Designing a minibinder for UPF0235 protein ADN00_00080

The target is UPF0235 protein ADN00_00080, from Chloroflexota.

Target sequence: MKSNSPKFKDGKTGVALTVRVTPRSKKNEIVEILDDGTLKIRLTAPPLEGRANKVLIQFLAEVLSVSESRIDIVAGETGRNKLVTIEDMDAKDLQARISLALGVKKD

Starting binder sequence: DEDVIEETFVFIIYPKGSSTPLGATKFTAKVDKSKKEDVKEAFKEAFEKVLKAAKKEYGDNIRITFVAKGVSADNLESIKDYMEKENIDIQ

Predicted complex (target, then binder):
């Protein structure tokens, strides 16, 4: 029996967000934020799950200014509605980064 | 020791009545895969810690879901009754 160890270690915390992807678009962009907080995102990638997921992670890393290694798609990998986690971030930080990335004044 | 594996549990915290997540927590545990009670106990400890921390951060009006992605069928079976008892939804 080893002294170092039990059944689990301290958790890593982060944020989660829902993303709805439209593939085969002319450019990668955040289209809007839905009433439930879901980001609608257009991606240039074809509708193949692996390619769209790779492009989504790259796009989110770029627009949110975080390393790709902090981003994971944890549900909906084969669908257009995806649940995404970002390590070492809280909800206020996420909202600030989304707002900055959009540069958007809501009318 | 050669039956000891790392298992990762992912939890998502939501406000009750909402589909907009508040946060996420990942726990990695070393469990003996030959002992179903080790897997169940690791899951229980992780969930209890997530629940306690989430209530402290967000208040009592929350629900926590478990993400099944990457979790083996055997490990899901080991935690199934506990999840039903605690009303933990799978996502």
């Amino acid at each position: 029996m080893k002294s170092n160890s039990p059944k689990f270690k301290d958790g890593k915390t982060g944020v989660a967000l829902t993303v709805r992807v439209t593939p085969r678009s002319k450019k990668n962009e955040i289209v809007e934020i839905l009433d439930d907080g879901t980001l609608k995102i257009r991606l240039t990638a074809p509708p193949l799950e692996g390619r769209a997921n790779k492009v989504l992670i790259q796009f989110l890393a770029e627009v949110l200014s975080v390393s790709e290694s902090r981003i994971d798609i944890v549900a909906g990998e084969t669908g257009r509605n995806k649940l995404v986690t970002i390590e070492d971030m809280d909800a206020k930080d996420l909202q600030a980064r989304i707002s900055l990335a959009l540069g958007v004044k809501k009318d | 020791d050669e039956d000891v594996i790392e298992e990762t549990f992912v939890f998502i915290i939501y406000p009750k009545g909402s589909s907009t997540p508040l946060g996420a927590t990942k726990f990695t545990a070393k469990v003996d895969k030959s002992k179903k009670e080790d897997v169940k106990e690791a899951f229980k400890e992780a969930f209890e810690k997530v629940l306690k921390a989430a209530k402290k951060e967000y208040g009592d009006n929350i629900r926590i879901t478990f993400v099944a992605k990457g979790v083996s069928a055997d490990n899901l079976e080991s935690i199934k009754d506990y999840m039903e008892k605690e009303n933990i939804d799978i996502q």

Every structure and outcome here is a computed prediction, and no affinity is measured.

Variant 1. What happens if the starting binder, our first reference, takes Thr20 to Val in a loop and Lys30 to Glu in strand 2? Prediction: The pair is neutral. Val20 rests against target Asp36 but lacks the hydroxyl for threonine's hydrogen bond to that residue's backbone. Glu30 keeps the main-chain hydrogen bond to target Lys7, which needs no particular side chain. Neither swap is kept.

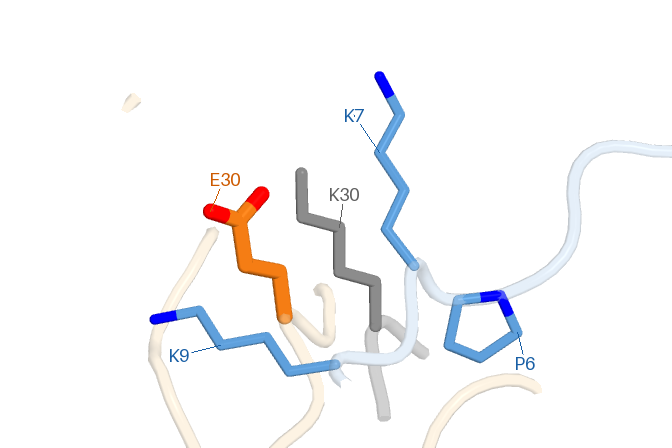
Binder Lys30 to Glu near target Pro6, Lys7 and Lys9, with the old side chain gray, the new one orange and target residues blue. Dashes in these pictures mark polar contacts in a single prediction; the text counts only contacts that most of the models share.

Variant 2. How does the binder respond to Phe27 to Asn in strand 2 and Gln91 to Tyr at its C-terminus? Prediction: The modelled interface is about as good as before. Phe27 lies against target Phe8, Asp10 and Gly11, whereas the smaller Asn only grazes Phe8 and Gly11. Tyr91 adds target Ala75 to the existing Leu83 contact. Loss and gain may cancel, or both may matter little. The reference stands.

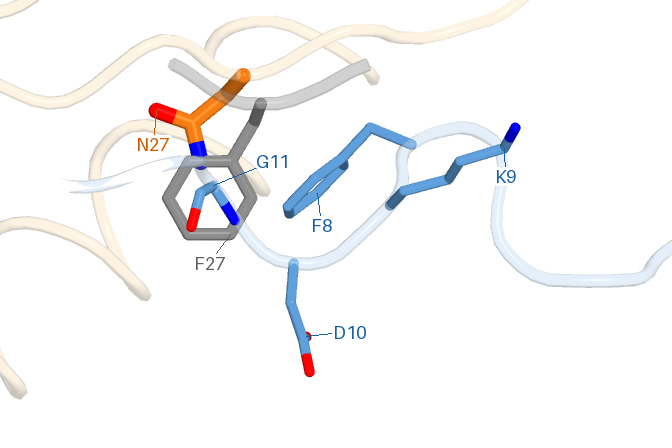
Binder Phe27 to Asn beside target Phe8, Lys9, Asp10 and Gly11.

Variant 3. What follows from Leu22 to His in strand 2 together with Ala42 to Pro in helix 1? Prediction: Modelled binding is essentially unchanged. His22 gives up a marginal contact with target Ala91, and Pro42 skims target Phe8 just as alanine does. Proline often disrupts helices, but no cost is evident here. Both swaps are dropped.

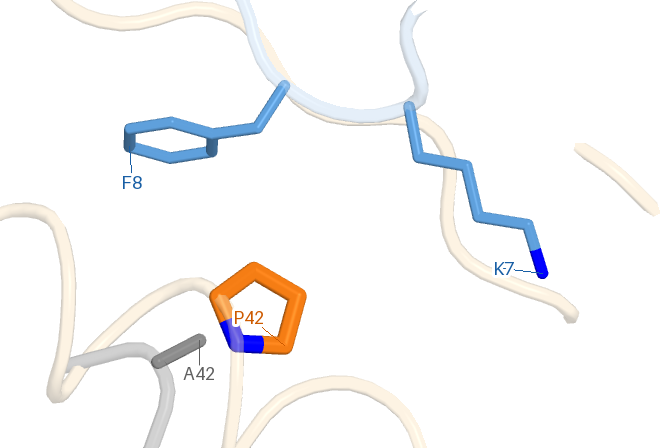
Binder Ala42 to Pro near target Lys7 and Phe8.

Variant 4. What is the effect of Glu6 to Asp in strand 1 and Ala24 to Met in strand 2? Prediction: The modelled interface improves. Met24 preserves the main-chain hydrogen bond to target Gly14, and its long, flexible side chain covers Gly14 and Glu87 as well as the Thr85 that alanine reaches. Asp6 loses a faint contact with target Lys9, and a few contacts elsewhere lapse, including binder Thr28's backbone bond to Lys9. Fuller coverage by methionine is the likelier cause, though it is not tested alone. This variant becomes the reference.

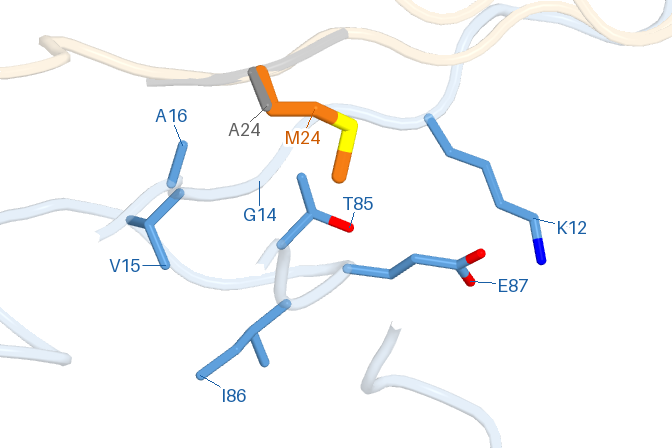
Binder Ala24 to Met among target residues including Gly14, Thr85 and Glu87.

Variant 5. What does Lys26 to Leu, in the binder's strand 2, do on its own? Prediction: The swap is deleterious. Leu26 retains the backbone hydrogen bond to target Lys12 and leans on that residue, but it cannot replace lysine's salt bridge to target Glu87. Although binder Thr28 recovers its bond to target Lys9, the lost charge pair seems to count for more. Lys26 stays.

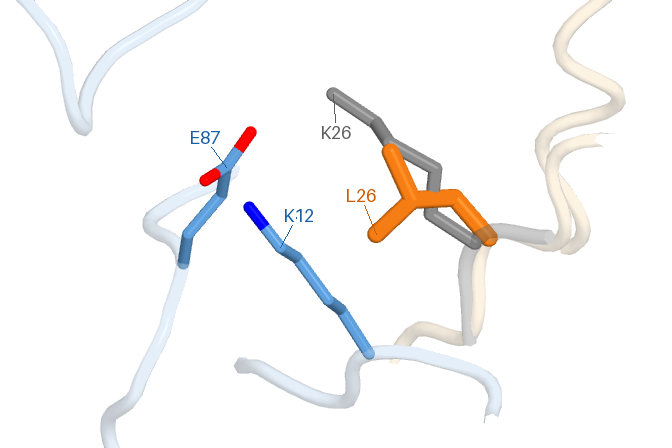
Binder Lys26 to Leu with target Lys12 and Glu87.

Variant 6. How does Lys26 to Thr fare alongside Glu45 to Asn in helix 1? Prediction: Computed binding is weaker. Thr26 adds a hydrogen bond to the backbone of target Lys12, but the Glu87 salt bridge again disappears. The shorter Asn45 leaves target Phe8, which binder Lys49 now touches. Either swap could contribute, and the result agrees with variant 5 on the value of lysine. The reference is unchanged.

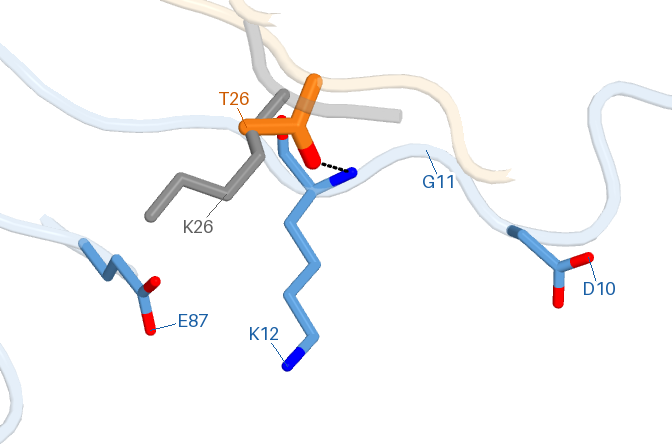
Binder Lys26 to Thr near target Asp10, Gly11, Lys12 and Glu87.

Variant 7. What comes of Val67 to Ile in the binder's strand 3? Prediction: The swap is beneficial. Both side chains sit against target Val74, and no new partner appears, while binder Gln91 loses touch with target Leu83. Isoleucine keeps the branched shape that suits a strand and adds one carbon, so it plausibly fits this hydrophobic spot more snugly. Ile67 joins the reference.

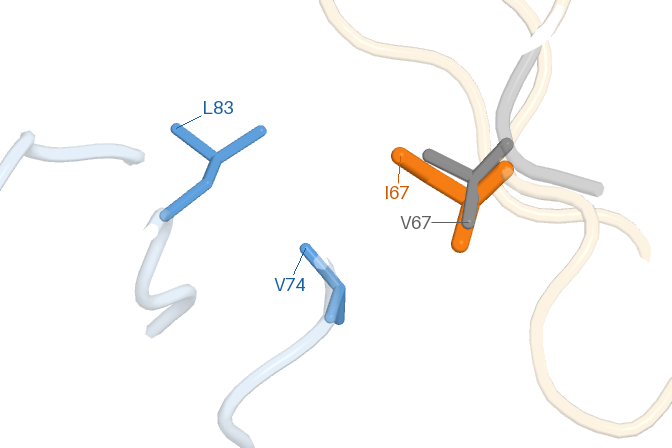
Binder Val67 to Ile beside target Val74 and Leu83.

Variant 8. What if helix 1 carries Ala53 to Glu and Glu57 to Gln? Prediction: The swaps are neutral. Neither position engages the target before or after, which probably explains the tolerance. Binder Ile12 picks up target Leu83 without evident benefit, and the swaps are set aside.

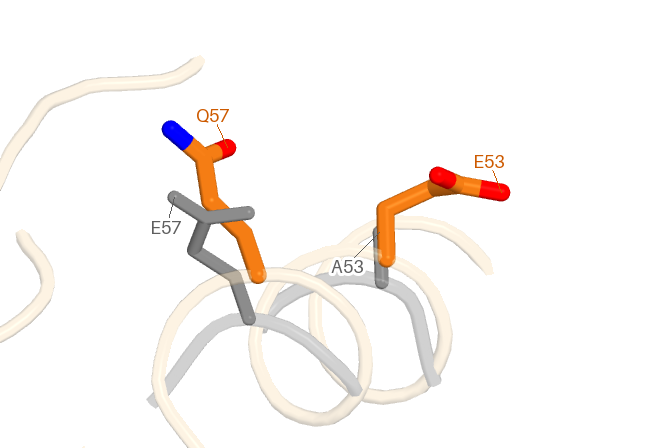
Binder Ala53 to Glu and Glu57 to Gln, with no target residue near enough to draw.

Variant 9. Where do Tyr14 to Leu in strand 1 and Thr25 to Tyr in strand 2 leave the design? Prediction: The modelled interface neither improves nor deteriorates appreciably. Leu14 loses tyrosine's slight contact with target Leu83. Thr25 only brushes target Lys12 and Thr13, while the larger Tyr25 settles against Phe8 and Thr13. The added aromatic contact brings no net gain in this pairing, so the reference stands.

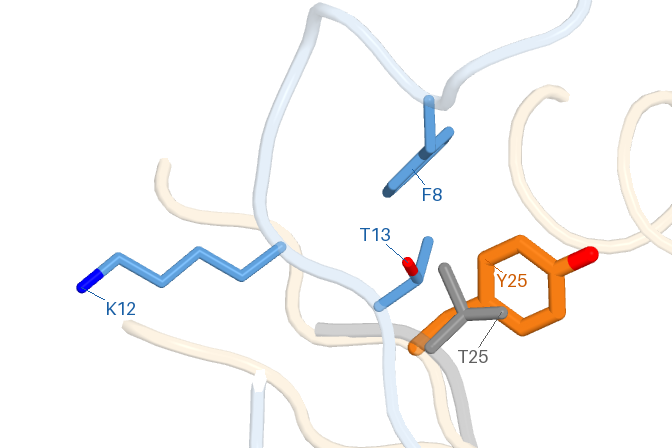
Binder Thr25 to Tyr near target Phe8, Lys12 and Thr13.

Variant 10. How do Tyr14 to Arg in strand 1 and Glu45 to Ala in helix 1 act together? Prediction: Modelled binding is much weaker. Arg14 makes no lasting contact with the target, and Ala45 hardly reaches the target Phe8 that glutamate rests against. Since leucine at 14 also loses the Leu83 contact in the neutral variant 9, that loss is an unlikely explanation. The shortened side chain at 45, the new charge at 14, or both may be responsible. Neither is kept.

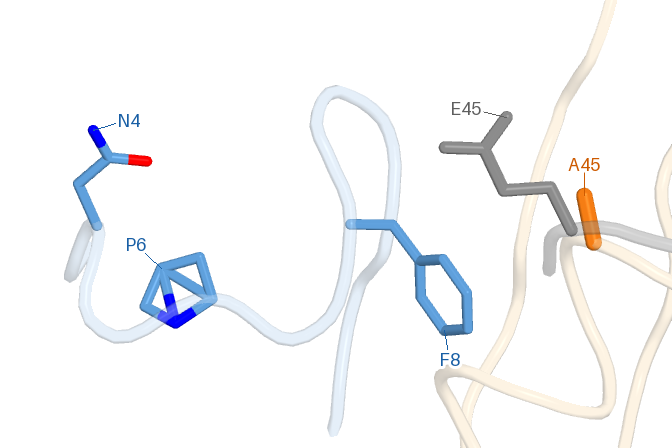
Binder Glu45 to Ala near target Asn4, Pro6 and Phe8.

Variant 11. What results from Phe27 to Glu and Lys30 to Glu, both in strand 2? Prediction: The pair is beneficial. Glu27 holds on to target Phe8 but lets go of Gly11, and Glu30 maintains the backbone bond to target Lys7. Elsewhere, binder Lys26 lies closer against target Glu87, and binder Glu41 meets target Pro6. Neither new glutamate forms a salt bridge, but added negative charge may suit a target stretch bearing Lys7, Lys9 and Lys12. Glu30 also appears in the neutral variant 1, with a different partner swap and reference, so the credit cannot be assigned. Both swaps enter the reference.

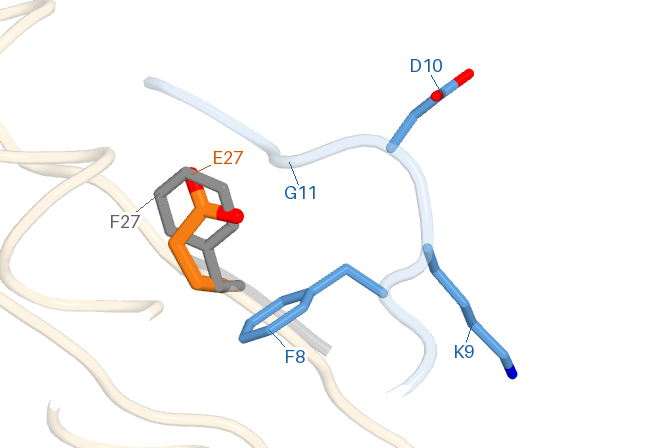
Binder Phe27 to Glu beside target Phe8, Lys9, Asp10 and Gly11.

Variant 12. What happens with Lys26 to Tyr in strand 2 and Glu45 to Asp in helix 1? Prediction: The modelled interface deteriorates sharply. The binder adopts a different pose, with Tyr26 lying along target Lys12 to Val15, touching Thr85 and Ile86, and hydrogen bonding to Thr13. The Glu87 salt bridge and the backbone bond to Lys12 are gone, and Asp45 loses target Pro6 and Phe8. Tyrosine's new contacts apparently cannot make up for the original arrangement. Both swaps are discarded.

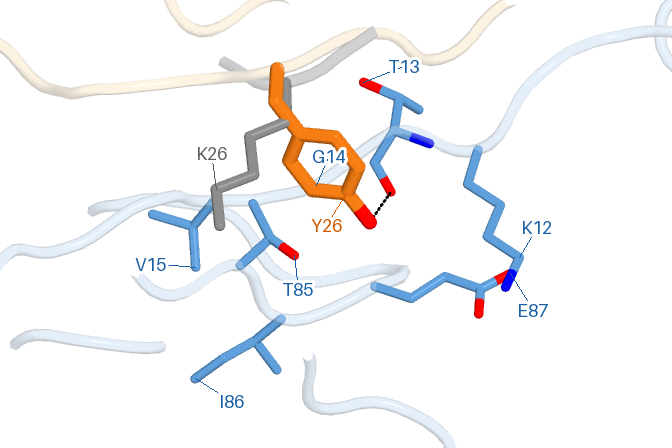
Binder Lys26 to Tyr, with the old binder laid onto the new pose, near target Lys12 to Val15 and Thr85 to Glu87.

Variant 13. How does the binder take Ile12 to Met, alone, in strand 1? Prediction: The swap is strongly deleterious. Met12 keeps isoleucine's contact with target Ala16 and also reaches Leu83, so the contacts do not explain the drop. One possibility is that the stiffer, branched isoleucine holds the strand in a better shape. Ile12 remains.

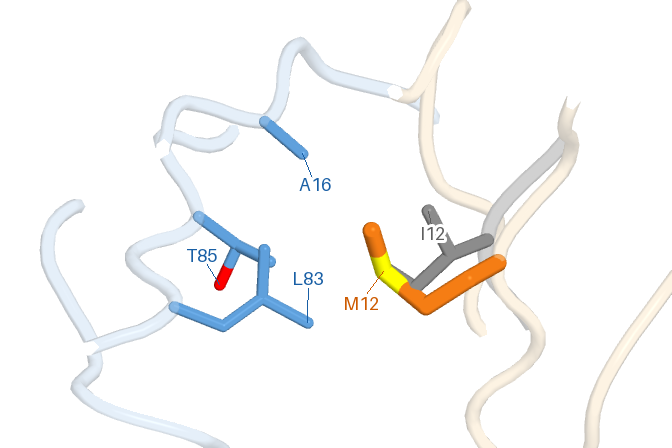
Binder Ile12 to Met with target Ala16, Leu83 and Thr85.

Variant 14. What do Lys36 to Leu and Asp38 to Met do in helix 1? Prediction: Computed binding stays about level. Position 36 remains clear of the target, while Met38 reaches target Asn4 and Pro6, which aspartate does not. These residues near the target's N-terminus may be too mobile to reward extra contact. The reference is retained.

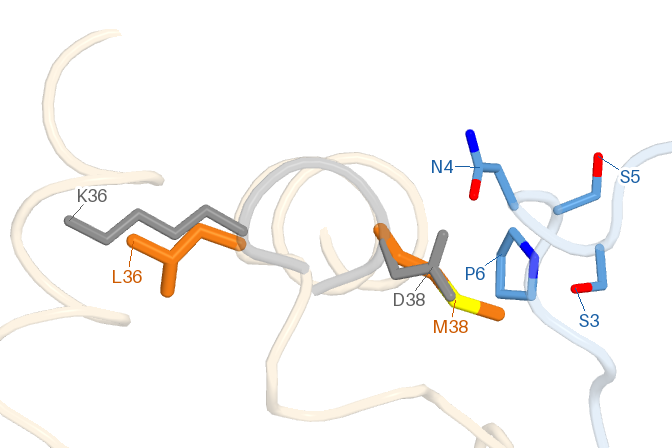
Binder Asp38 to Met and Lys36 to Leu, with target Ser3, Asn4, Ser5 and Pro6.

Variant 15. What is the outcome of Ile12 to Ala in strand 1 with Glu30 to Val in strand 2? Prediction: Modelled binding is far weaker. Ala12 is too short to reach target Ala16. Val30 preserves the backbone bond to target Lys7 but removes a negative charge near the target's lysines. Variant 13 shows that position 12 is sensitive, making it a likely contributor, though valine may share the cost. Neither swap is adopted.

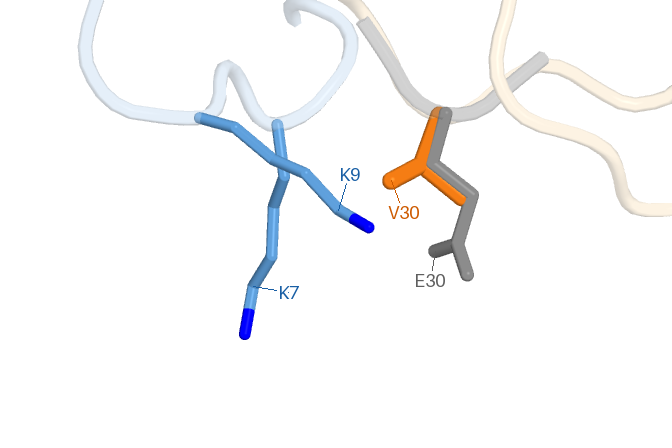
Binder Glu30 to Val near target Lys7 and Lys9.

Variant 16. How do Ala46 to Gln in helix 1 and Lys69 to Leu in a loop affect the design? Prediction: The pair is highly deleterious. Lys69 forms salt bridges with target Asp72 and Glu77, hydrogen bonds to the backbone of Ile73 and rests on Val74. Leucine keeps only the Val74 contact, and a new bridge from binder Lys26 to Asp72 does not rescue the variant. Gln46 still touches target Phe8, but binder Glu27 and Glu41 lose Phe8 and Pro6, respectively. Losing lysine's polar network is the most obvious suspect, although the bulkier Gln46 may also interfere. The reference stands.

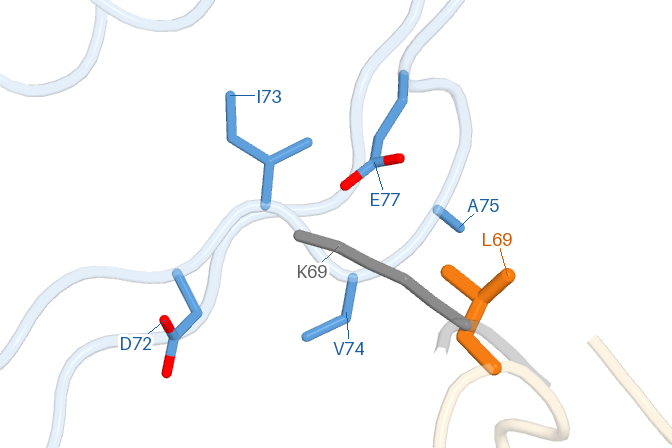
Binder Lys69 to Leu near target Asp72, Ile73, Val74, Ala75 and Glu77.

Variant 17. What about Pro21 to Ile and Lys69 to Arg, both in binder loops? Prediction: The modelled interface deteriorates greatly. Arg69 reproduces lysine's contacts, salt bridges included, and Ile21 touches target Ala16 as proline does. However, binder Ile12 loses Ala16, and binder Thr20 loses its hydrogen bond to target Asp36. Proline's rigid ring may position these residues, though a poorer fit of arginine cannot be excluded. Both swaps are rejected.

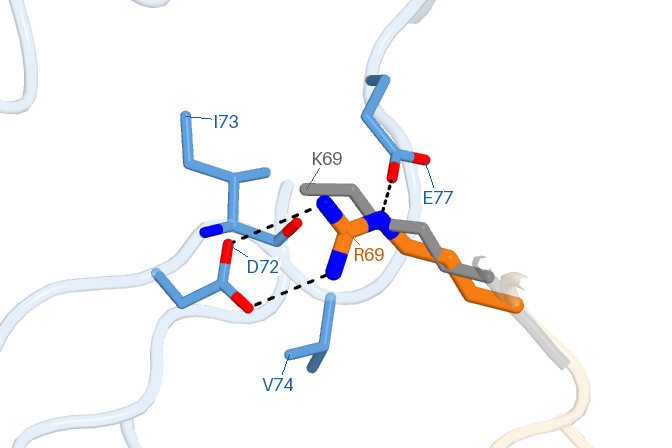
Binder Lys69 to Arg with target Asp72, Ile73, Val74 and Glu77.

Variant 18. What changes with Glu41 to Tyr and Glu45 to Met in helix 1? Prediction: The combination is neutral. Tyr41 takes over the contact with target Pro6, and Met45 stays on target Phe8 while releasing Pro6. This suggests that reach matters more than charge at 45, since the shorter Asn, Ala and Asp all occur in deleterious variants, though always with a second swap. The reference is unchanged.

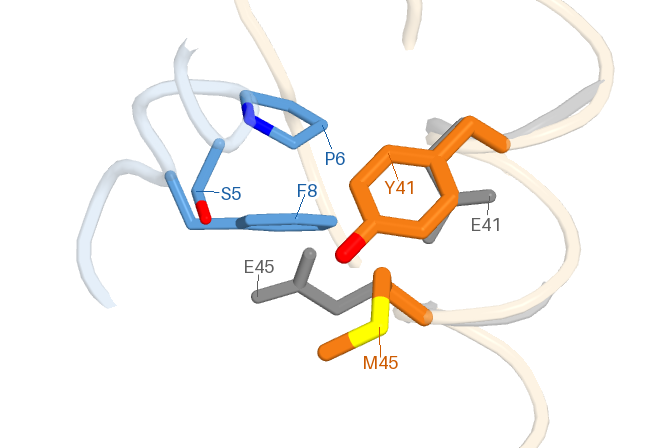
Binder Glu45 to Met and Glu41 to Tyr near target Ser5, Pro6 and Phe8.

The best design overall is variant 11, which carries Glu6 to Asp, Ala24 to Met, Phe27 to Glu, Lys30 to Glu and Val67 to Ile. Its interface is confidently modelled, and its predicted binding is much stronger than that of the starting binder.

Final binder sequence: DEDVIDETFVFIIYPKGSSTPLGMTKETAEVDKSKKEDVKEAFKEAFEKVLKAAKKEYGDNIRITFIAKGVSADNLESIKDYMEKENIDIQ

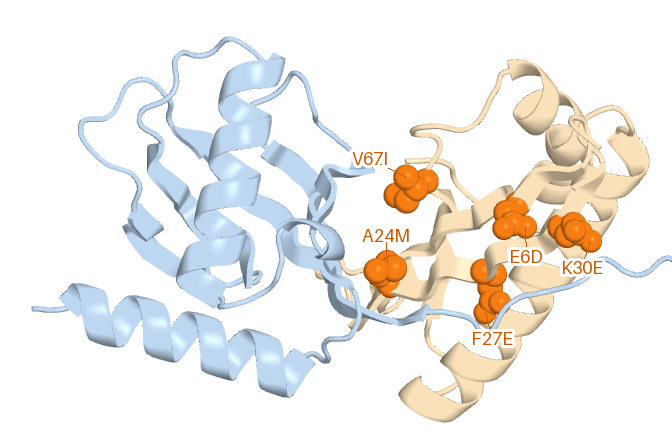
The whole final complex, with the target pale blue, the binder pale orange and side chains that differ from the start as orange spheres.

What does this target want from a binder? The predictions favor a strand whose backbone at positions 24, 26, 28 and 30 pairs with target Gly14, Lys12, Lys9 and Lys7. They favor lysine at binder position 26, facing target Glu87, and at 69, facing target Asp72 and Glu77, although the evidence at 69 comes only from paired swaps. Acidic binder residues appear to suit the target's lysine-rich stretch: Glu27 and Glu30 help as a pair, and Asp6 forms a salt bridge with target Lys9 in the final model.

For close packing, the predictions favor binder Ile67 against target Val74, Ile12 and probably Pro21 against Ala16, and probably Met24 across Gly14, Thr85 and Glu87. Binder helix 1 covers target Pro6 and Phe8, with a long side chain such as Glu or Met apparently preferred at 45.

The predictions argue against removing either lysine's charge, replacing Ile12, shortening residue 45, or changing Pro21 and Lys69 together. They also give little reason to add bulk simply to touch more of the target, since the variants with new contacts from binder positions 25, 38 and 91 are all computed to be neutral.